Our target is an SGNH hydrolase-type esterase domain-containing protein from the oomycetes, and the sequence may cover just one domain of it.

The target's sequence: MDGWQRCRITDVLGVRNSPRWLVDYALPTFETEIKMQYAPTLVTVFLGANDAALTTGPNARQHVPLDEFRENLVHIIRSITPLLPPRAKILLITPPAVIDSTRSNGDRSNDAAGEYARACVDVASAENVAVVDLHTYFNSNYPVEGERKAFFSDGLHLSAQGNYVTAQLIEAAMNRILDAVDLAHIGGLQLPGFQSLPLAT

The starting binder, a nanobody of 116 residues: QVQLVESGGGLVQPGGRLRLSCAASGFTSSVLLIQWYRQSPGTERELVAAIFPRGNITDYGDSVKGRFTISRDNAKTTVYLEMNSLKPEDTATYYCSALTVLKRYWGRGTQVTVSS

Here is the predicted structure of the unmutated complex.
């Protein structure tokens, strides 16, 4: 997990680890940091890419069964929500697309990533939180695999172009779910961990 | 109504030069990426060039690198493809596409024919 592993700023908090690891080990520390140092306007939760590792491949140890992944996401959302200021929003970000032709070792697949992306969308709907569905976005707009490759550095991780597009999708989602005061505040601080490019108008 | 309109195609001799234009209008969402693709009958379309509006960040297909240049007019919503040292294998319909946060849009295409 490259440029998305760190998202730290007083008004935006990104969660990038496995849901299982976060549930098992990180939530108590996370609670303390929110209460002591942060009053986030937005919490982004970008989980599931590793959980979707195929059980028959070299990364099978990363695999989390889909139903457990769902339960872990729900647990995370419900554990975080009471810790947040009343105006704060949670934004889920799905696993992105995968370029199957680069995965000859059988570690990942686009279809498996899609199942976990759908679970993210379903959980977001059930928990009434916003979601950016990267998997659908890349696959719908770039159905030809060769064209989709430009957004992934090794067919799995987002390239510079992939990160830029993803940051713009997150920014658009923020514009939809946050009011003007919160947007102006976040805009003045620049989005941490995302490539921030001027919008073409 | 979103529109992408390509122009500037035509018939040219090998070694010749053309400039294609892609005029964008009617977009209510920011355009994140503009690309040129080309397709010959019976083949899959291929990436020719791409430009991200910020900073003139560009990319090119291997077959055109060094011969073609993508650019944009910052005062207008127009993207250009300068095509130099044209070859018969550059003969194709050239399409402009624009990616927004909502979806990808396509133009109708413009024909380029390189023939001796």
């Amino acid at each position: 997990m490259d440029g998305w592993q760190r998202c730290r700023i007083t008004d935006v908090l990104g969660v990038r680890n496995s849901p299982r690891w976060l549930v098992d080990y990180a939530l108590p520390t996370f609670e303390t940091e929110i209460k002591m140092q942060y009053a986030p306007t937005l919490v982004t939760v970008f989980l599931g890419a590793n959980d979707a590792a195929l059980t028959t491949g070299p990364n099978a140890r990363q695999h989390v069964p889909l139903d457990e992944f769902r339960e872990n996401l729900v647990h995370i959302i419900r554990s975080i929500t009471p810790l947040l200021p009343p105006r704060a929003k949670i934004l889920l970000i799905t696993p992105p697309a995968v370029i199957d032709s680069t995965r000859s070792n059988g570690d990942r697949s686009n279809d498996a990533a899609g199942e976990y992306a759908r679970a993210c969308v379903d959980v977001a709907s059930a928990e009434n939180v916003a979601v950016v569905d990267l998997h659908t976005y890349f696959n719908s707009n770039y159905p030809v695999e060769g064209e989709r490759k430009a957004f992934f550095s090794d067919g799995l991780h987002l390239s510079a172009q992939g990160n830029y597009v993803t940051a713009q999708l997150i920014e658009a989602a923020m514009n939809r779910i946050l009011d003007a005061v919160d947007l102006a505040h976040i805009g003045g601080l620049q989005l941490p961990g995302f490539q921030s490019l001027p919008l073409a108008t | 109504q979103v529109q992408l309109v390509e122009s500037g195609g035509g018939l040219v001799q090998p070694g010749g030069r053309l400039r294609l234009s892609c005029a964008a209008s009617g977009f209510t969402s920011s355009v994140l990426l503009i690309q040129w693709y080309r397709q010959s009958p019976g083949t899959e379309r291929e990436l020719v060039a791409a430009i991200f509006p910020r900073g003139n960040i560009t990319d090119y297909g291997d077959s055109v690198k060094g011969r073609f240049t993508i650019s944009r007019d910052n005062a207008k919503t127009t993207v250009y493809l300068e095509m130099n040292s044209l070859k018969p294998e550059d003969t194709a319909t050239y399409y402009c596409s624009a990616l927004t946060v909502l979806k990808r849009y396509w133009g109708r295409g413009t024909q380029v024919t390189v023939s001796s």

The site is a largely helical patch of the target. It offers the aromatic rings of Tyr137, Tyr142, Phe151 and Tyr164, the aliphatic Val165 and Leu169, the amides of Asn141, Gln161 and Gln168, and the acidic Glu147. The nanobody meets it with its three CDR loops and part of its framework. Numbering runs sequentially along each chain, without an antibody numbering scheme.

Nothing here is measured: every structure and every effect on binding is a computational prediction. We edit only the nanobody, and each mutant is built on the running best and compared with it.

## Mutant 1: positions 54 and 100

We begin with arginine 54 to tyrosine in CDR2 and threonine 100 to lysine in CDR3. Arg54 has no steady contact with the target, while Thr100 makes a backbone hydrogen bond to the target's Tyr137.

The mutant underperforms badly in silico, with no reliable binding pose. A backbone bond could in principle survive a new side chain, so the contacts offer no clear explanation, and either edit may be responsible.

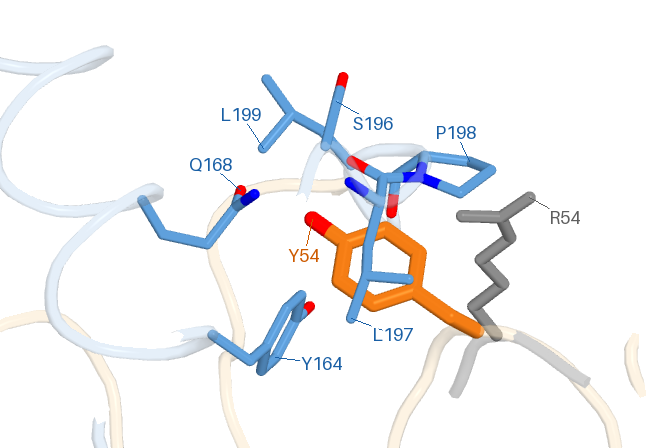
Arginine 54 to tyrosine, laid onto the earlier pose near the target's Tyr164 and Gln168, with the old side chain gray, the new one orange and target residues blue. Here and below, any dashes link polar atoms that lie close in one sampled model; the text follows the consensus of the predictions, so the two can differ.

## Mutant 2: positions 35 and 54

Now take glutamine 35 to methionine in CDR1, with arginine 54 to leucine. Gln35 lies against the target's Tyr142 and hydrogen-bonds to it; Arg54 has no regular partner.

These edits are predicted to destabilize the complex severely, and no convincing pose emerges. Methionine cannot reproduce the amide's hydrogen bonding, which may matter, though we cannot separate that from the edit at 54.

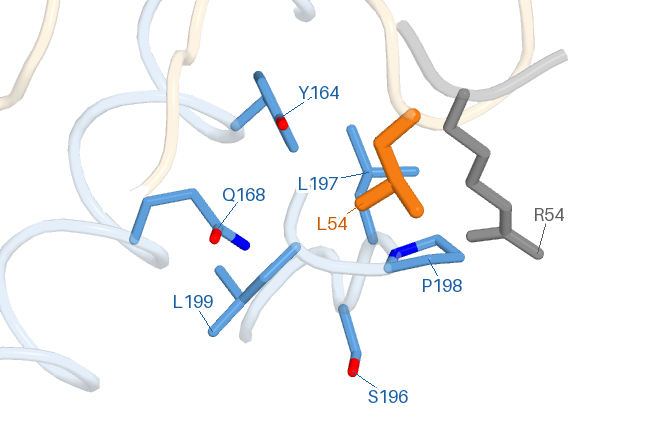
Arginine 54 to leucine, overlaid on the earlier pose near the target's Tyr164 and Gln168.

## Mutant 3: positions 52 and 99

Here we have phenylalanine 52 to glutamine in CDR2 and leucine 99 to methionine in CDR3. Phe52 rests on the target's Gln161 and Tyr164, and Leu99 nestles among its Tyr137, Asn141, Tyr142 and Val165.

The modelled interface deteriorates sharply. Gln52 keeps Tyr164 but loses Gln161, Met99 trades Asn141 for Phe151, and the binder's Leu32 gains a backbone hydrogen bond to Tyr164. Perhaps flexible chains fill these spaces less snugly than a ring and a branched leucine.

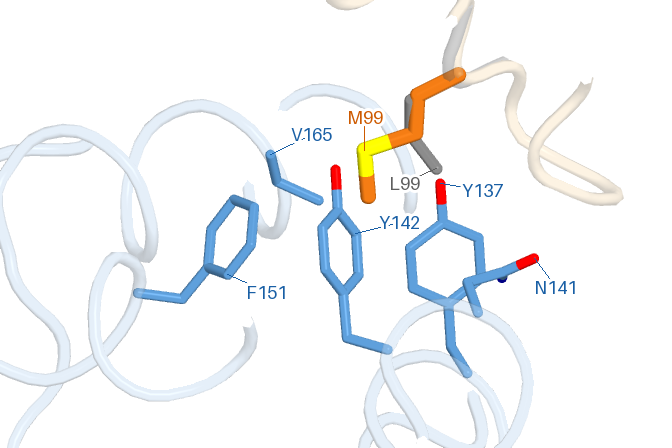
Leucine 99 to methionine among the target's Tyr137, Asn141, Tyr142, Phe151 and Val165.

## Mutant 4: position 35

This is a single edit, glutamine 35 to leucine, at the residue that touches and hydrogen-bonds to the target's Tyr142.

It is predicted to weaken binding greatly, and the nanobody cannot be placed with confidence. Leucine is similar in size but nonpolar, which suggests that hydrophobic contact cannot replace the amide here.

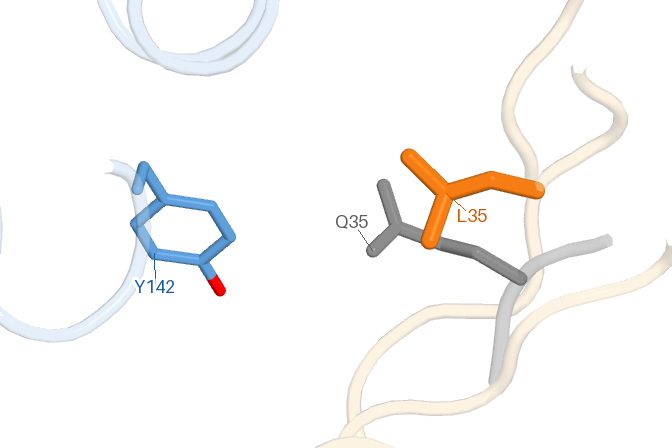
Glutamine 35 to leucine beside the target's Tyr142.

## Mutant 5: positions 52 and 54

Both edits fall in CDR2: phenylalanine 52 to leucine and arginine 54 to leucine. Phe52 covers the target's Gln161 and Tyr164, whereas Arg54 holds nothing steadily.

In silico, the pair underperforms by a wide margin and yields no trustworthy pose. Leucine may be a poor substitute for a flat ring against Tyr164, but the loss of the arginine could equally be the cause.

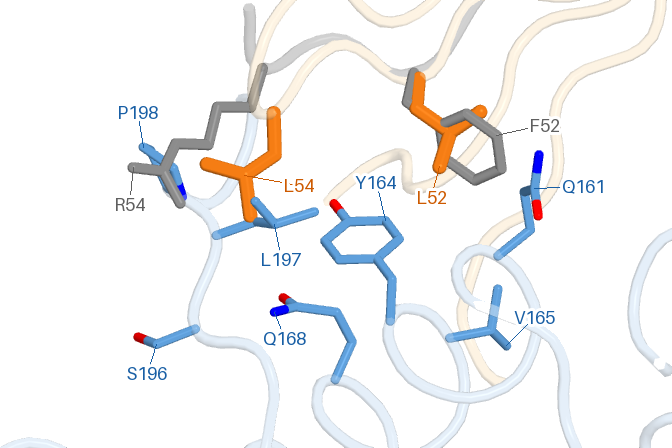
Phenylalanine 52 to leucine and arginine 54 to leucine, laid onto the earlier pose near the target's Gln161, Tyr164, Val165 and Gln168.

## Mutant 6: position 54

Consider arginine 54 to lysine on its own. The edit keeps the positive charge at a position with no persistent target contact.

The modelled interface deteriorates drastically, leaving no dependable pose. The starting contacts do not explain this. Charge alone is evidently not enough, and this position's sensitivity might also account for the earlier paired edits that included it.

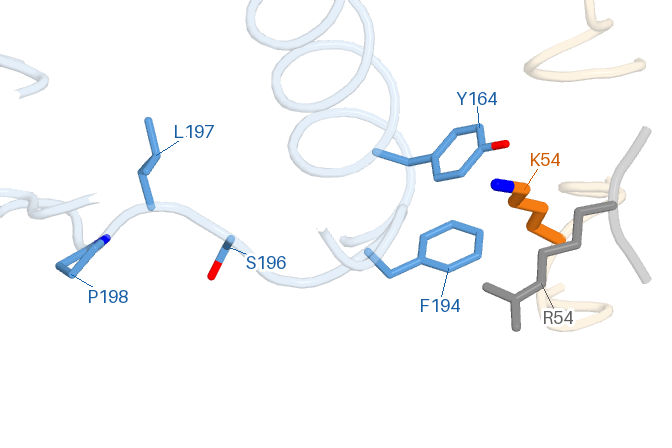
Arginine 54 to lysine near the target's Tyr164, Phe194, Ser196, Leu197 and Pro198.

## Mutant 7: positions 101 and 103

We move to CDR3 for valine 101 to glutamate and lysine 103 to glutamine. Val101 sits against the target's Gln168 and Leu169, and Lys103 only grazes its Asn141.

This mutant outperforms the starting design in silico and becomes the running best, with both edits carried forward. Glu101 lies over the target's Ala172 and forms a salt bridge with its Arg176, while Gln103 remains peripheral. The binder's Phe52 also picks up Val165, and its Ile57 meets Tyr164. The new charge pair is a plausible reason, although this mutant does not isolate it.

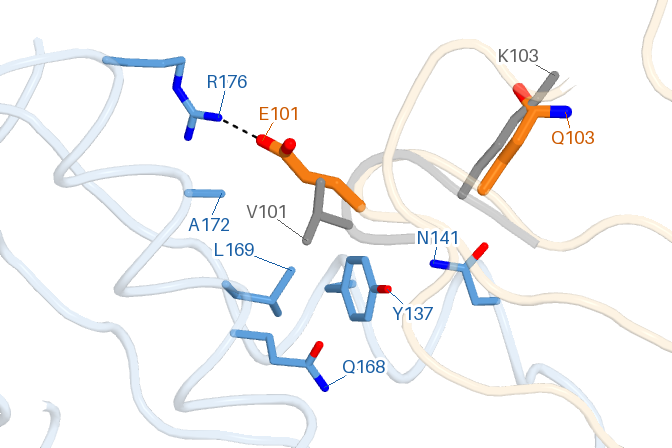
Valine 101 to glutamate and lysine 103 to glutamine, with the target's Asn141, Gln168, Leu169, Ala172 and Arg176.

## Mutant 8: position 35

Our edit here is glutamine 35 to arginine, again replacing the hydrogen-bonding partner of the target's Tyr142.

The prediction is a strongly destabilized complex, without a credible pose. Arginine can donate hydrogen bonds, but it is longer and charged, so this spot probably selects for size and neutrality as well as polarity.

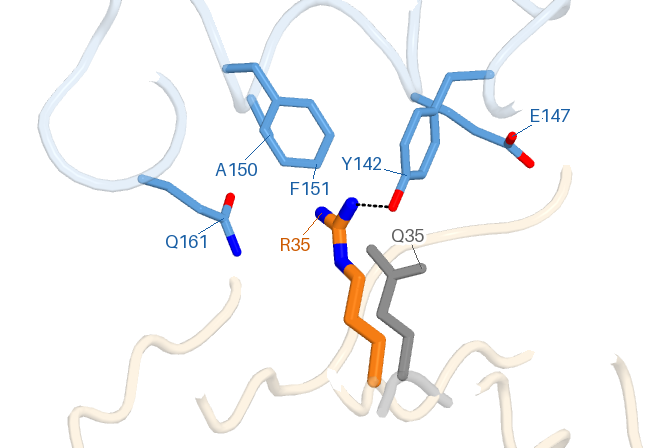
Glutamine 35 to arginine among the target's Tyr142, Glu147, Ala150, Phe151 and Gln161.

## Mutant 9: position 53

Next comes proline 53 to methionine in CDR2. The proline makes no sustained contact with the target.

The edit is predicted to strengthen binding, and Met53 joins the running best. It merely brushes the target's Tyr164, but its surroundings rearrange. The binder's Leu32 gains a backbone hydrogen bond to Tyr164, and Leu33 moves from Phe151 to Tyr164. Gln35 gains a hydrogen bond to the target's Gln161 while losing its packing against Tyr142, and Phe52 lets go of Val165. Proline restricts the backbone, so removing it may let the loop settle better.

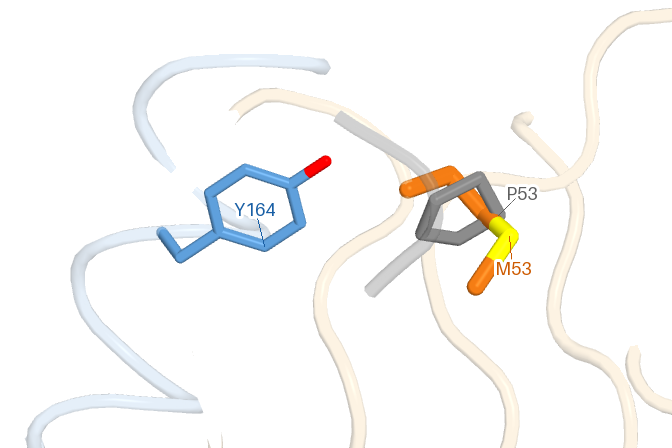
Proline 53 to methionine next to the target's Tyr164.

## Mutant 10: positions 54 and 104

This mutant combines arginine 54 to tyrosine with arginine 104 to glutamine in CDR3. In the running best, Arg54 now lies against the target's Tyr164 and Gln168, hydrogen-bonds to both, and forms a salt bridge with Glu171. Arg104 hydrogen-bonds to the target's Asn141 and leans on it and on Tyr142.

The modelled interface deteriorates so far that no pose can be trusted. Tyrosine cannot pair with Glu171 as arginine does, and glutamine may fit poorly at Asn141, but their separate effects are unknown.

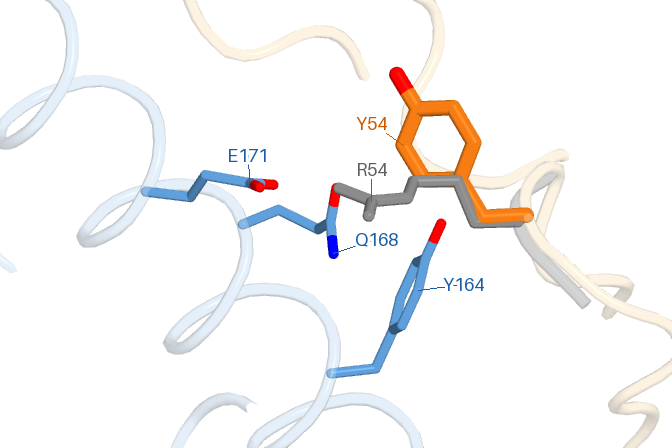
Arginine 54 to tyrosine, overlaid on the earlier pose with the target's Tyr164, Gln168 and Glu171.

## Mutant 11: position 101

Glutamate 101 to valine restores the starting residue. At this point Glu101 touches the target's Leu169 and Ala172 and is salt-bridged to Arg176.

The reversal is predicted to weaken binding substantially. Valine still touches Leu169 and Ala172, but the salt bridge goes and the pose shifts. The binder's Leu33 returns from Tyr164 to Phe151, Gln35 loses its hydrogen bond to Gln161, and Tyr37 loses its bond to the backbone of Glu147. This single edit shows that glutamate matters in this background, possibly by steadying the whole pose.

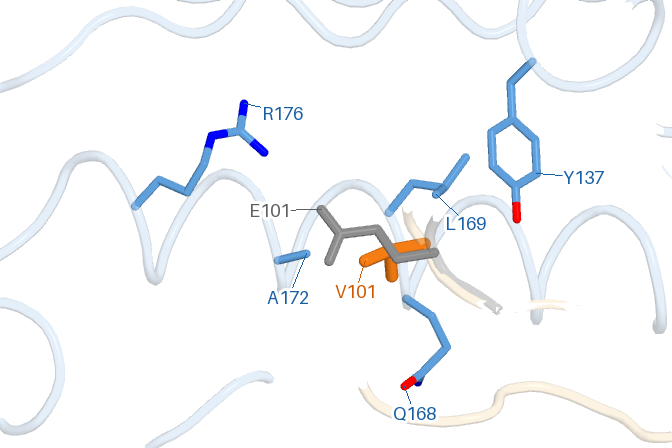
Glutamate 101 to valine near the target's Leu169, Ala172 and Arg176.

## Mutant 12: positions 54 and 101

Now we pair arginine 54 to asparagine with glutamate 101 to arginine. Arg54 engages the target's Tyr164, Gln168 and Glu171, and Glu101 its Leu169, Ala172 and Arg176.

The mutant performs about the same in silico, so the running best stands. Asn54 keeps the packing and backbone hydrogen bond at Tyr164, Arg101 still covers Leu169 and Ala172, and the binder's Asp59 gains contact with Gln161. The salt bridges to Glu171 and Arg176 are gone, so they are not indispensable. What position 101 needs may be a long chain with a polar tip, though the two edits could also offset each other.

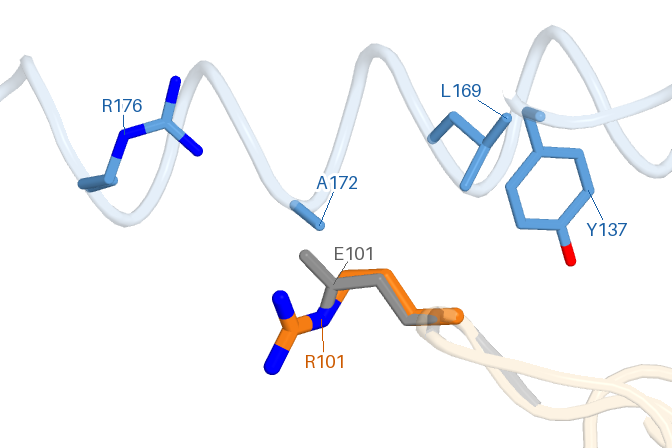
Glutamate 101 to arginine with the target's Tyr137, Leu169, Ala172 and Arg176.

## Mutant 13: positions 54 and 101

At the same positions, take arginine 54 to lysine and glutamate 101 to leucine. Again we replace the partners of the target's Tyr164, Gln168 and Glu171, and of its Leu169, Ala172 and Arg176.

This combination is predicted to destabilize the complex markedly. Lys54 finds no steady partner, Leu101 only skims the target's Tyr137 and Gln168, and the binder's Leu99 loses contact with Phe151. Unlike the previous pair, these residues give up the packing on Tyr164, Leu169 and Ala172, which may explain the difference.

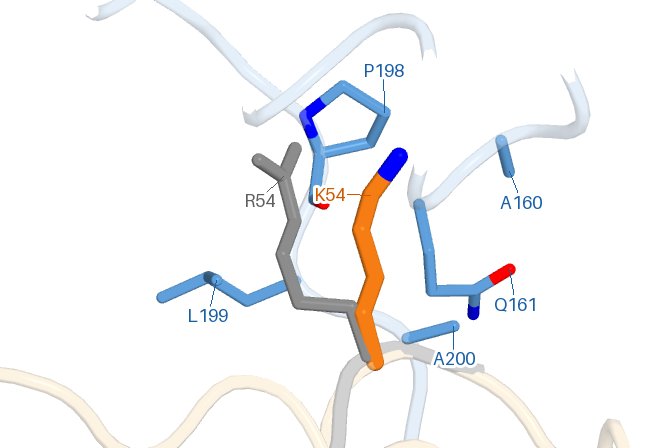
Arginine 54 to lysine, with the old binder laid onto the new pose near the target's Ala160, Gln161, Pro198 and Leu199.

## Mutant 14: positions 102 and 104

In CDR3 we make leucine 102 to glutamate and arginine 104 to asparagine. Leu102 has only glancing contact with the target's Tyr137 and Asn141. Arg104 lies against Asn141 and Tyr142, hydrogen-bonding to the former.

The modelled interface improves, and both edits enter the running best. Glu102 stays at the margin. Asn104 keeps the packing and its own backbone hydrogen bond to Asn141, gives up the bond to that residue's backbone, and adds one to Tyr142.

Elsewhere in the binder, Gln35 loses its bond to Tyr142, Leu33 replaces Leu99 against Phe151 while leaving Tyr164, and Glu44 touches and hydrogen-bonds to the backbone of Gly146. A compact amide may suit Tyr142, and glutamate may suit an exposed position, but neither edit can claim the gain alone.

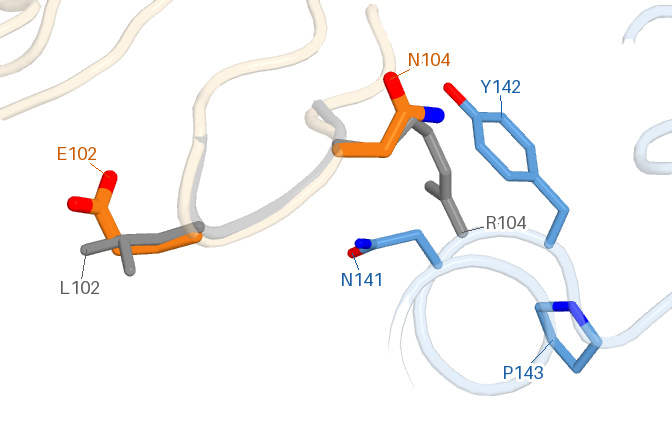
Arginine 104 to asparagine and leucine 102 to glutamate beside the target's Asn141, Tyr142 and Pro143.

## Mutant 15: position 104

Asparagine 104 to aspartate keeps the shape and changes the chemistry. Asn104 touches and hydrogen-bonds to the target's Asn141 and Tyr142.

Predicted binding weakens dramatically, and no reliable pose remains. Aspartate lacks the side-chain hydrogen-bond donor that asparagine and arginine share. Its charge may also be repelled by the target's Glu147, which paired with Arg104 in the starting design.

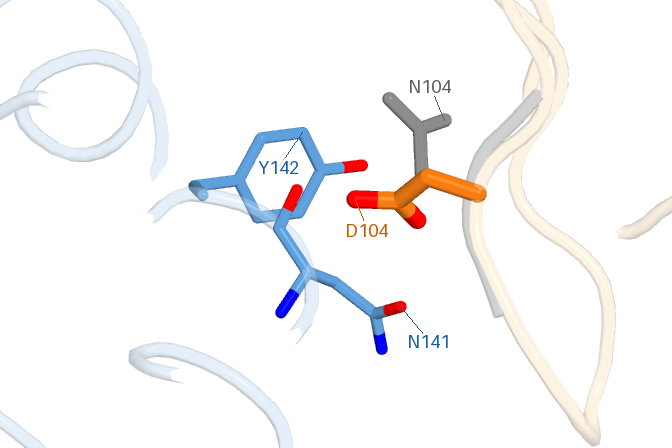
Asparagine 104 to aspartate, laid onto the earlier pose with the target's Asn141 and Tyr142.

## Mutant 16: positions 59 and 99

Here are aspartate 59 to tyrosine in CDR2 and leucine 99 to phenylalanine. Asp59 contacts and hydrogen-bonds to the target's Gln161, and Leu99 sits between its Tyr137, Asn141, Tyr142 and Val165.

The mutant underperforms heavily in silico, with no well-defined pose. A ring could crowd the space around Leu99, or tyrosine could disrupt the bond to Gln161; we cannot tell which.

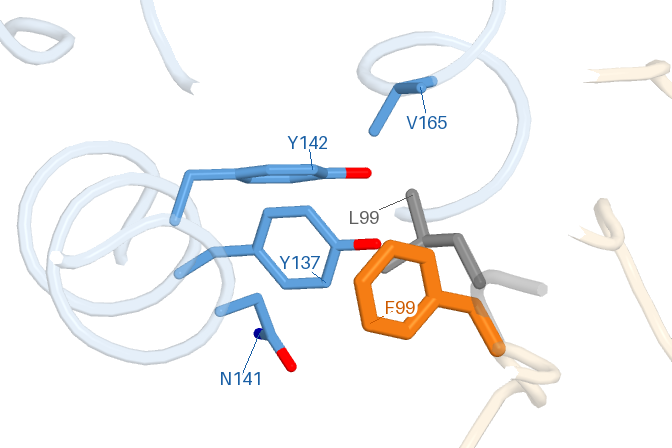
Leucine 99 to phenylalanine among the target's Tyr137, Asn141, Tyr142 and Val165.

## Mutant 17: position 35

We turn to glutamine 35 to tyrosine. In the running best, Gln35 hydrogen-bonds to the target's Gln161.

A large destabilization of the complex is predicted, and the nanobody's placement becomes uncertain. Tyrosine has a polar tip but a bulky, rigid ring. Taken with methionine, leucine and arginine, it suggests that this position needs a modestly sized, neutral hydrogen-bonding side chain.

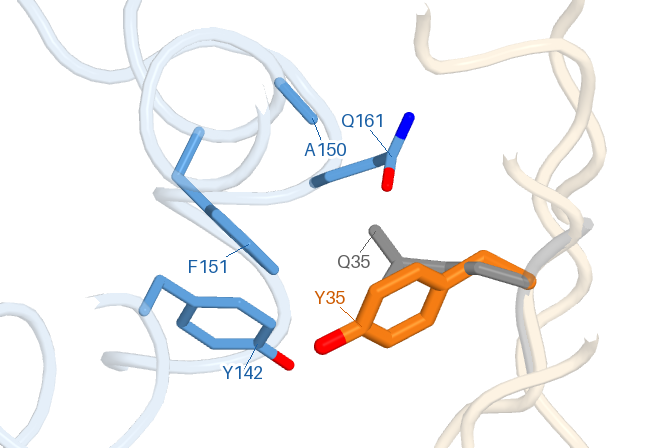
Glutamine 35 to tyrosine, overlaid on the earlier pose with the target's Tyr142, Ala150, Phe151 and Gln161.

## Mutant 18: positions 99 and 103

These edits are leucine 99 to tyrosine and glutamine 103 to tyrosine. Leu99 is surrounded by the target's Tyr137, Asn141, Tyr142 and Val165, while Gln103 hardly reaches Asn141.

The modelled interface deteriorates severely, and no convincing pose is found. A poor fit at the more enclosed position 99 seems the likelier cause, although the edit at 103 is never tested alone.

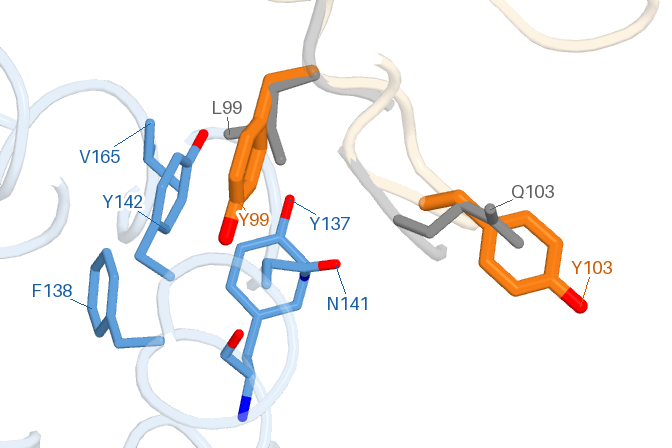
Leucine 99 to tyrosine and glutamine 103 to tyrosine, laid onto the earlier pose with the target's Tyr137, Asn141, Tyr142 and Val165.

## The overall best

The best design is mutant 14. It carries proline 53 to methionine, valine 101 to glutamate, leucine 102 to glutamate, lysine 103 to glutamine and arginine 104 to asparagine. It far outperforms the starting design in silico, and its interface is predicted with confidence.

Its sequence: QVQLVESGGGLVQPGGRLRLSCAASGFTSSVLLIQWYRQSPGTERELVAAIFMRGNITDYGDSVKGRFTISRDNAKTTVYLEMNSLKPEDTATYYCSALTEEQNYWGRGTQVTVSS

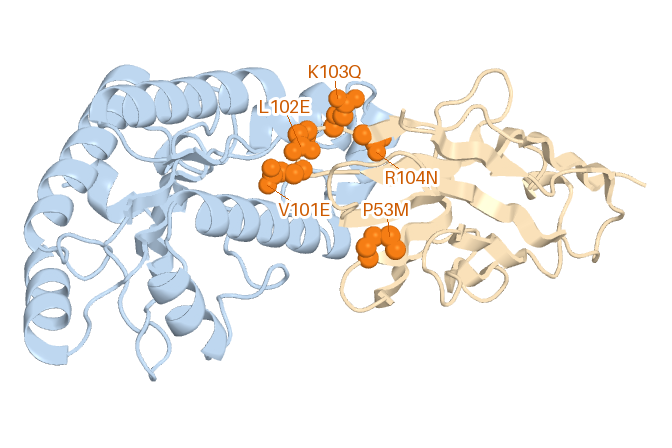
The whole final complex, with the target pale blue, the binder pale orange and the side chains that differ from the start as orange spheres.

## What this target wants

In CDR3, the predictions favor leucine at 99, fitted among the target's Tyr137, Asn141, Tyr142 and Val165, with the backbone of the binder's Thr100 bonded to Tyr137. At 101 they favor a long, charged side chain over the target's Ala172, with glutamate reaching Arg176. At 104 they favor a hydrogen-bond donor, with asparagine engaging the target's Asn141 and Tyr142. The peripheral positions 102 and 103 accept polar residues.

Around the target's Gln161 and Tyr164, the preferred binder residues are glutamine at 35, phenylalanine at 52, methionine over proline at 53, and aspartate at 59. Position 54 needs to hold Tyr164: arginine does so while reaching Glu171, and asparagine is tolerated alongside Arg101. The binder's Leu32 and Leu33 add packing, and its framework residues Tyr37, Glu44, Arg45 and Trp106 gather around the target's Gly146 and Glu147, though none of these is varied.

The clearest things to avoid, each from a single edit, are leucine, arginine or tyrosine at 35, lysine at 54, valine at 101 and aspartate at 104. With less certainty, because the edits come in pairs, the predictions also disfavor replacing the binder's Phe52, Asp59 or Leu99, and putting leucine or tyrosine at 54.